# Mutations in a nanobody directed at a bacterial cold-shock domain protein

An arginine near the amino terminus of the target, a bacterial cold-shock domain (CSD)-containing protein, marked the site examined here. Its long, positively charged side chain projected from a β-strand, on a surface that also held valines, glycines and polar loops. A nanobody directed at this surface was varied by a script, and each design was made from the running best and compared with it. Nothing was measured: the structures were predicted, and every effect on binding was a computational judgement of the modelled interface.

Target sequence: MRRGVVKWFDEVKGYGYLESESGEEIFVHFSNIEHDKRFKTLVPGAVVEYEAIIGEMGLKAIYVKELDQSVG

Starting nanobody sequence: EVQLVESGGGLVQPGGSLRLSCAASGRLSSNNRMAWYRQAPGKGRELVAGIFSSGTTNYADSVKGRFTISRDNAKNTLYLQMNSLRPEDTAVYYCAALDLKRLRSSSRPLDELFYWGQGTLVTVSS

Residues were numbered sequentially along each chain, without an antibody numbering scheme. In the starting model, the nanobody's third complementarity-determining region (CDR3) lay across target Arg3, Gly4, Val5 and Val47. CDR1 reached target Glu21 and Gly45, CDR2 sat around target Lys7, and the framework met target Val71.

## N31H

Predicted affinity rose when Asn31 in CDR1 became histidine. The asparagine had formed a hydrogen bond to the backbone of target Glu21. The histidine bonded instead to the backbone of target Ser22 and lay against Ser22 and Gly23. Elsewhere, binder Leu100 gained contact with target Glu21, while binder Phe114 lost target Gln69. An imidazole ring combines hydrogen bonding with a flat packing surface, which probably suited a loop whose small residues left the backbone accessible. This design became the running best.

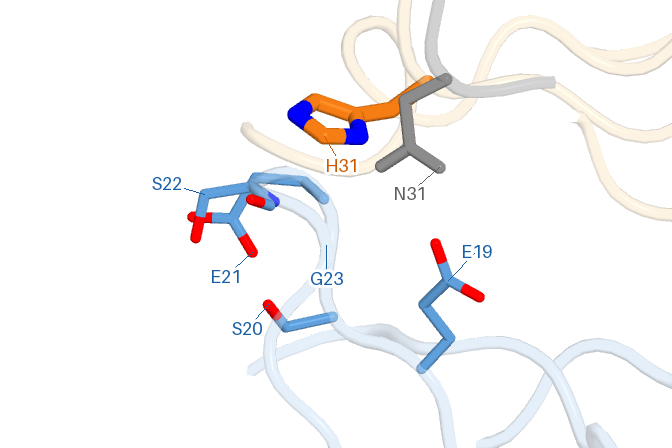
N31H beside target Glu21, Ser22 and Gly23, with the old side chain in gray, the new one in orange and the target's residues in blue. In every panel, a dashed line is a polar contact in that particular model; a bond that most other predictions lack is treated as absent in the text.

## R33K

The R33K design, also altered in CDR1, ranked far worse and was set aside. Binder Arg33 had rested against target Gly45, but with lysine the complex could not be modelled with confidence. Because lysine retained the positive charge, charge alone seemed insufficient here. The reach and flat guanidinium group of arginine may have mattered against a glycine, which offers only backbone to a partner.

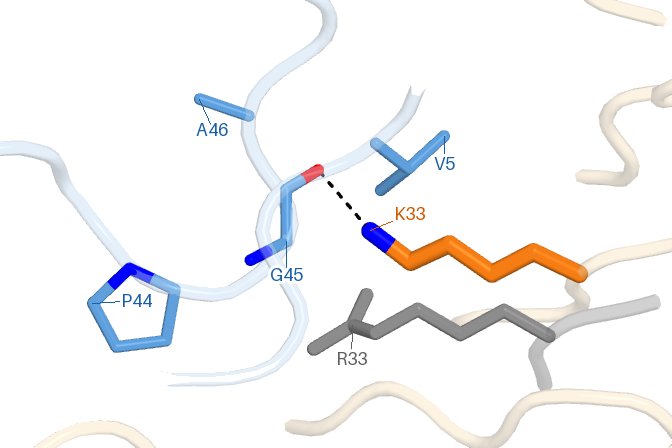
R33K near target Val5, Pro44, Gly45 and Ala46.

## R104F

With phenylalanine in place of Arg104 in CDR3, the nanobody was expected to be a much weaker binder. The arginine had lain against target Glu21, and the mutant had no reliable placement from which to read new contacts. Removing a positive side chain from beside an acidic residue was a plausible cause, since a phenyl ring cannot pair with a carboxylate as guanidinium can. Arg104 was retained.

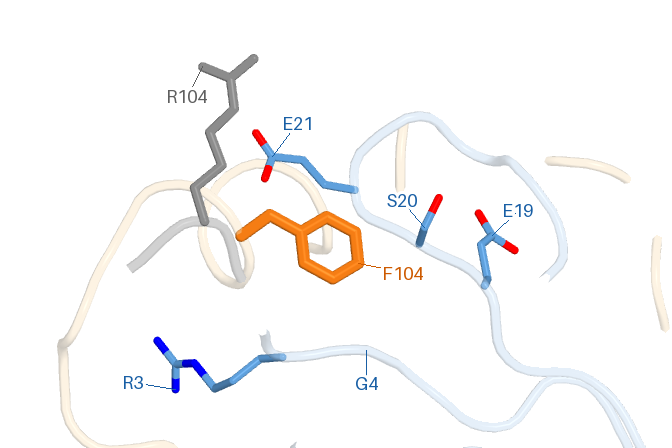
R104F with target Arg3, Gly4 and the stretch from Glu19 to Glu21.

## L103F/R108W

The modelled interface deteriorated sharply under the paired CDR3 mutations L103F/R108W. Binder Leu103 had fitted against target Arg3, Gly4 and Val47, and the backbone of binder Arg108 had hydrogen-bonded to target Arg3. The double mutant's position on the target was uncertain. Phenylalanine may have been too bulky for the leucine's place, or tryptophan may have disturbed the loop's conformation, but the effects could not be separated. Neither mutation was kept.

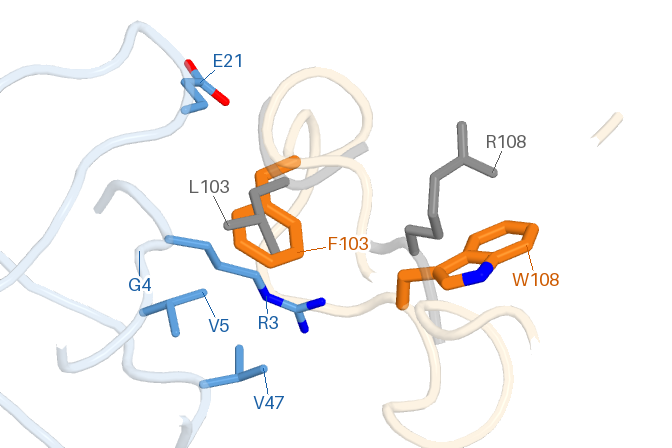
L103F/R108W with target Arg3, Gly4, Val5, Glu21 and Val47.

## R33Y

Tyrosine at binder position 33 caused a large fall in predicted affinity. Where arginine had met target Gly45, the prediction supported no definite arrangement for its replacement. Aromatic rings can lie well over glycine, yet flatness was apparently not enough here, perhaps because tyrosine lacked arginine's flexibility and charge. The running best was unchanged.

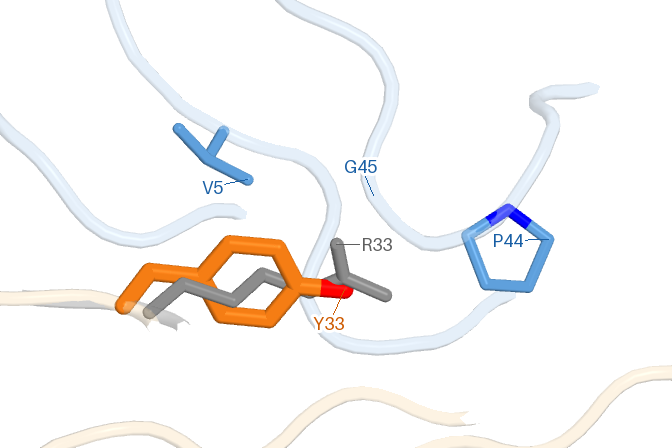
R33Y near target Val5, Pro44 and Gly45.

## L113K

Changing Leu113 in CDR3 to lysine gave a design that ranked far worse. The leucine had made a nonpolar contact with target Val47, whereas the lysine variant yielded no trustworthy complex. Placing a charged amine beside a valine would be expected to cost hydration without supplying a partner, although an effect on the fold of CDR3 was also possible. The mutation was dropped.

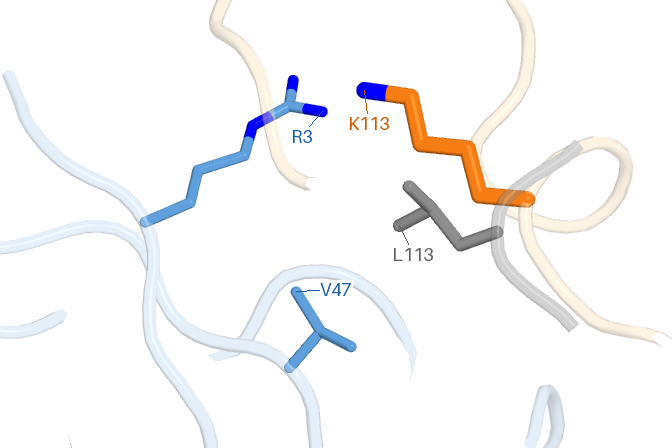
L113K with target Arg3 and Val47.

## R33W

R33W was expected to make a weaker binder, though the decline was smaller than with lysine or tyrosine. The contact between binder Arg33 and target Gly45 again gave way to an uncertain model, so the contacts could not explain the milder penalty. Bulk alone was an unlikely explanation for the losses at this position, as tryptophan was the largest of these replacements. Arginine stayed in the running best.

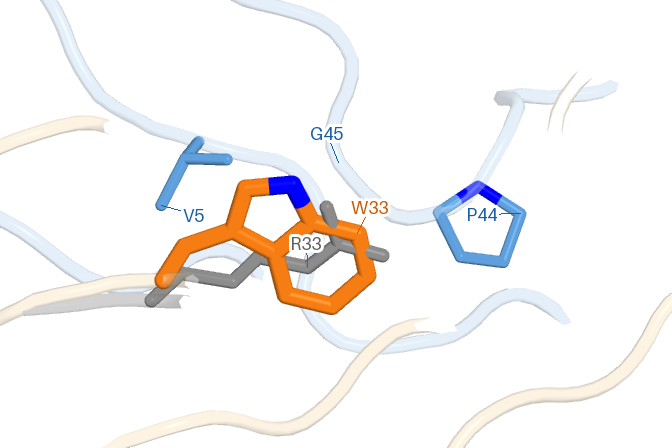
R33W beside target Val5, Pro44 and Gly45.

## S106Y

The modelled interface improved when Ser106 in CDR3 was replaced by tyrosine. Serine had hydrogen-bonded to target Arg3 through its own backbone, whereas tyrosine lay against that arginine. An aromatic ring can accommodate both the aliphatic stem and the charged head of arginine, which may have favored the exchange.

Other contacts shifted as well. Binder Ser54 gained a hydrogen bond to target Lys7, and binder Arg104 formed a salt bridge with target Glu21. The backbone bond from binder Arg108 to target Arg3 disappeared, as did the contact of binder Leu113 with target Val47. The benefit may therefore have been spread across the interface. S106Y was carried forward with N31H.

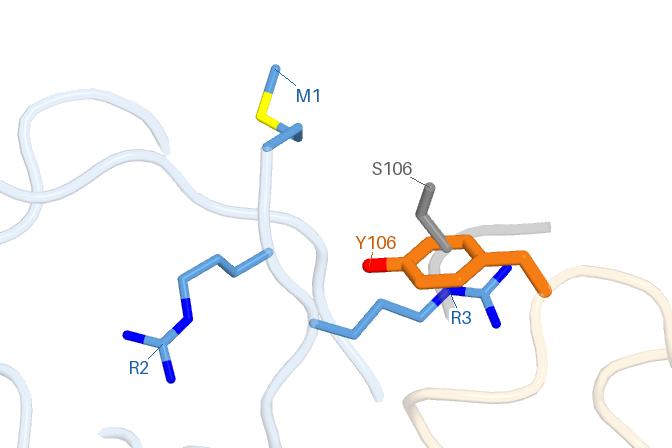
S106Y beside target Met1, Arg2 and Arg3.

## L100I/L103F

Predicted affinity fell steeply with L100I/L103F in CDR3. Binder Leu100 had contacted target Val5, Glu19 and Glu21, and binder Leu103 had covered target Arg3, Gly4 and Val47. No dependable binding geometry emerged for the mutant. Both replacements were hydrophobic, suggesting that shape mattered at one or both positions. L103F had now appeared in two poorly ranked designs, but never alone, so it could not be assigned the loss. Both leucines were retained.

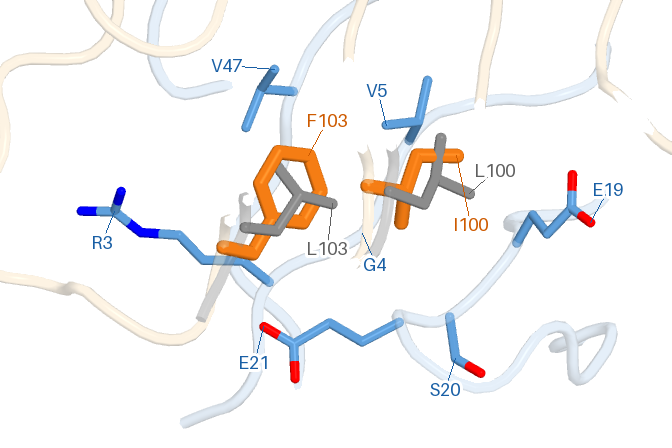
L100I/L103F with target Arg3, Gly4, Val5, Glu19, Glu21 and Val47.

## S105L/L110V

The design carrying S105L/L110V, both in CDR3, ranked better. Binder Leu105 only grazed target Arg3, as the serine had, and binder Val110 kept the leucine's contacts with target Val47, Leu67 and Gln69. The differences lay elsewhere: binder Leu103 extended its contacts to target Val5 and Glu21, and binder Asp111 met target Gln69. The loop may have settled more closely onto the target, but neither mutation could be credited individually. Both joined N31H and S106Y in the running best.

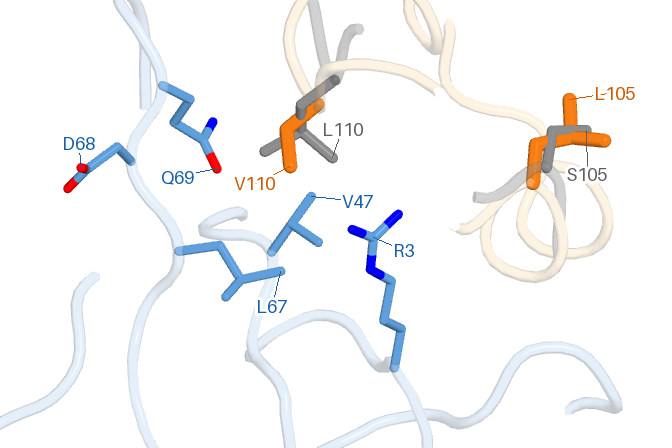
S105L/L110V with target Arg3, Val47, Leu67, Asp68 and Gln69.

## R33Q

A much weaker binder was predicted when glutamine replaced Arg33. Arginine had rested on target Gly45, while the shorter, neutral glutamine made only marginal contact with target Val5 and Gly45. Framework Leu47 of the binder gained contact with target Pro44, but the hold on the target's carboxy-terminal segment loosened. Binder Arg45 left target Val71, and binder Asp111 lost both its contact with target Gln69 and its hydrogen bond to the backbone of target Ser70.

Together with the lysine, tyrosine and tryptophan designs, this suggested that position 33 required arginine's combination of length, charge and planarity, possibly to orient the wider interface. R33Q was not kept.

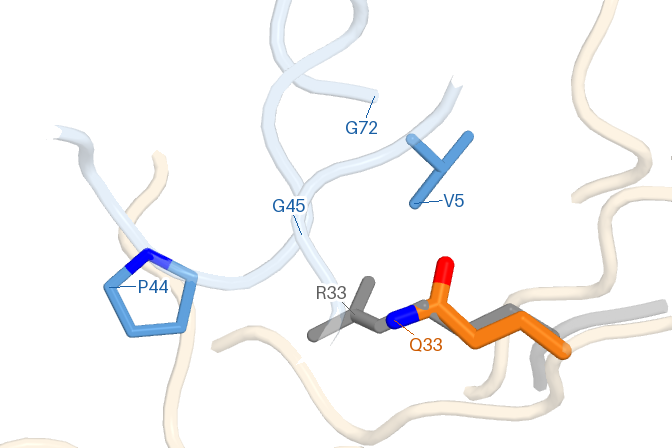
R33Q with target Val5, Pro44, Gly45 and Gly72.

## H31N

Returning binder His31 to asparagine lowered predicted affinity. The asparagine hydrogen-bonded to the backbone of target Ser20 and Glu21, replacing the histidine's bond to target Ser22, but did not reproduce its packing against Ser22 and Gly23. Since both side chains found backbone partners, histidine's advantage probably came from the surface of its ring. That preference had now held in two sequence backgrounds, and His31 remained.

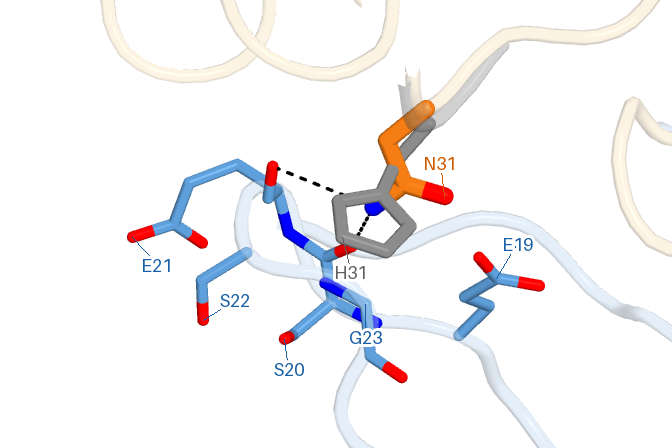
H31N beside the target segment from Glu19 to Gly23.

## L100G

L100G in CDR3 made the modelled interface deteriorate severely. Leucine had spanned target Val5, Glu19 and Glu21, whereas glycine scarcely reached Glu21. Deleting the side chain removed nonpolar cover from the valine and, presumably, from the methylene groups of the glutamates. Glycine may also have made the loop more flexible and thus costlier to order on binding. The running best kept Leu100.

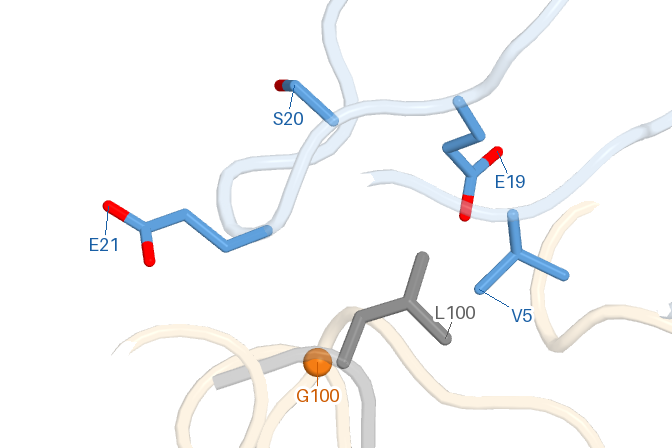
L100G near target Val5, Glu19, Ser20 and Glu21.

## F52P/L103P

With prolines in CDR2 and CDR3, the F52P/L103P design ranked far worse. Binder Phe52 had lain against target Val5 and Lys7, and binder Leu103 against target Arg3, Gly4, Val5, Glu21 and Val47. The mutant could not be positioned reliably. Proline has little reach, restricts the backbone and lacks an amide hydrogen, so lost packing and distorted loops were both plausible. The share of each mutation was unknown, and both were discarded.

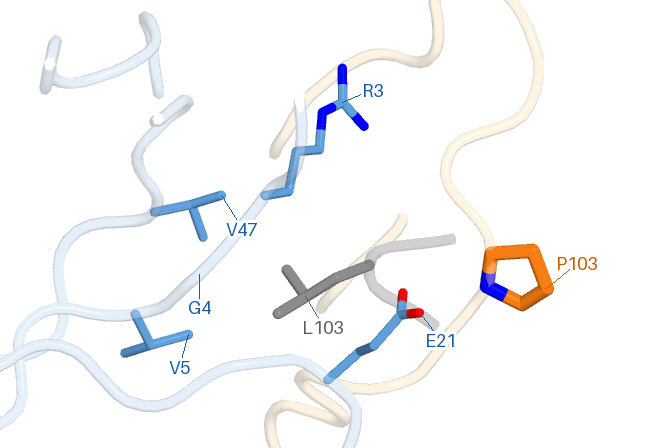
L103P, with the variant laid onto the earlier design's pose, among target Arg3, Gly4, Val5, Glu21 and Val47.

## R104F/V110L

A large drop in predicted affinity followed R104F/V110L in CDR3. Binder Phe104 still touched target Glu21, although it offered no complementary charge. Binder Leu110 contacted target Leu67 and Gln69 but lacked the valine's contact with target Val47. Binder Leu103 also lost target Glu21, and binder Asp111 lost target Gln69.

R104F alone had ranked far worse in an earlier background, while Leu110 had been present in earlier running bests. The arginine's removal was therefore the likelier main cause, though a contribution from V110L could not be excluded. Neither change was adopted.

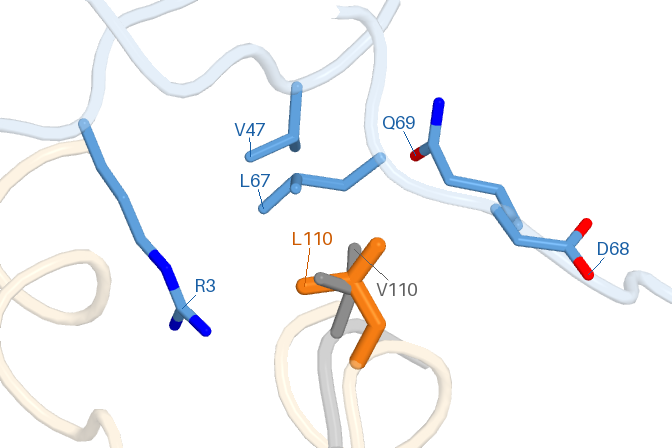
V110L with target Arg3, Val47, Leu67, Asp68 and Gln69.

## K101H

Predicted affinity was essentially unchanged when Lys101 in CDR3 became histidine. Each side chain merely brushed target Glu21. Despite the nearby acidic residue, the lysine's charge appeared to contribute little, consistent with a position at the margin of the interface. The running best stayed as it was.

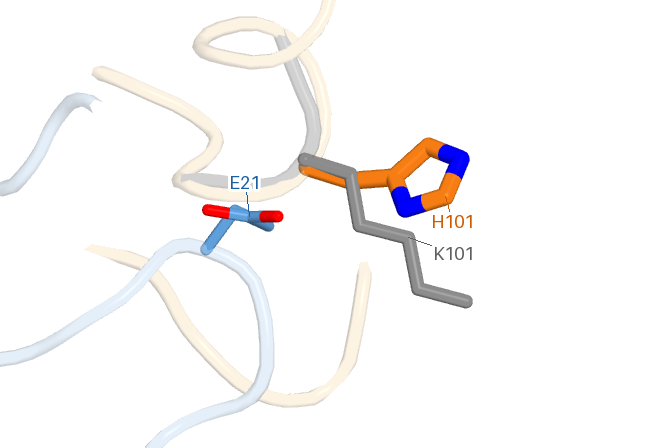
K101H near target Glu21.

## The final design: N31H/S105L/S106Y/L110V

The best design overall was the one obtained on adding S105L/L110V to N31H and S106Y. It ranked far better than the starting nanobody, and its interface was predicted with confidence.

Final nanobody sequence: EVQLVESGGGLVQPGGSLRLSCAASGRLSSHNRMAWYRQAPGKGRELVAGIFSSGTTNYADSVKGRFTISRDNAKNTLYLQMNSLRPEDTAVYYCAALDLKRLRLYSRPVDELFYWGQGTLVTVSS

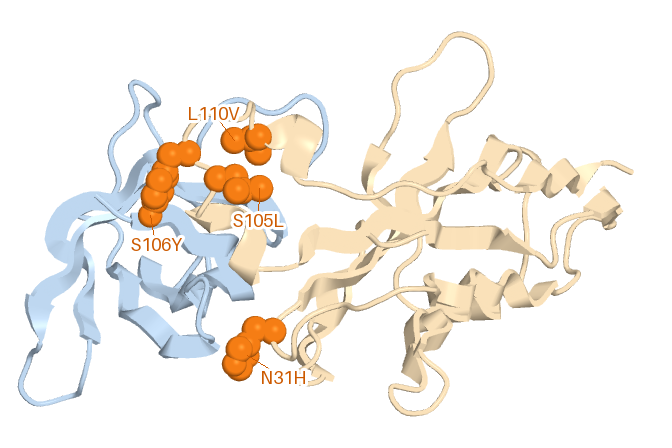
The whole final complex, with the target in pale blue, the binder in pale orange and the side chains that differ from the start as orange spheres.

## What the predictions favored at this target

At the center of the site, the predictions favored hydrophobic cover for target Gly4, Val5 and Val47, supplied by binder Phe52, Leu100, Leu103 and Phe114. Binder Val110 extended this cover to target Leu67 and Gln69, although its benefit was seen only together with Leu105.

Around that center, the preferred binder residues were histidine at position 31 against target Ser22 and Gly23, tyrosine at 106 against target Arg3, arginine at 104 beside target Glu21, and arginine at 33 over target Gly45. Binder Ser54 and Thr56 engaged target Lys7, binder Asp111 hydrogen-bonded to target Ser70, and framework Tyr37, Arg45 and Trp116 met target Val71, but these supporting positions were not varied.

The predictions disfavored every tested replacement of binder Arg33, even lysine, along with phenylalanine at 104, glycine at 100 and lysine at 113. They also disfavored all paired mutations that put phenylalanine or proline at 103, whereas the peripheral position 101 tolerated histidine. Overall, they favored a binder that kept closely fitting nonpolar side chains over the target's strands, retained the arginines at 33 and 104, and set rings against target Arg3 and the loop at Ser22 and Gly23.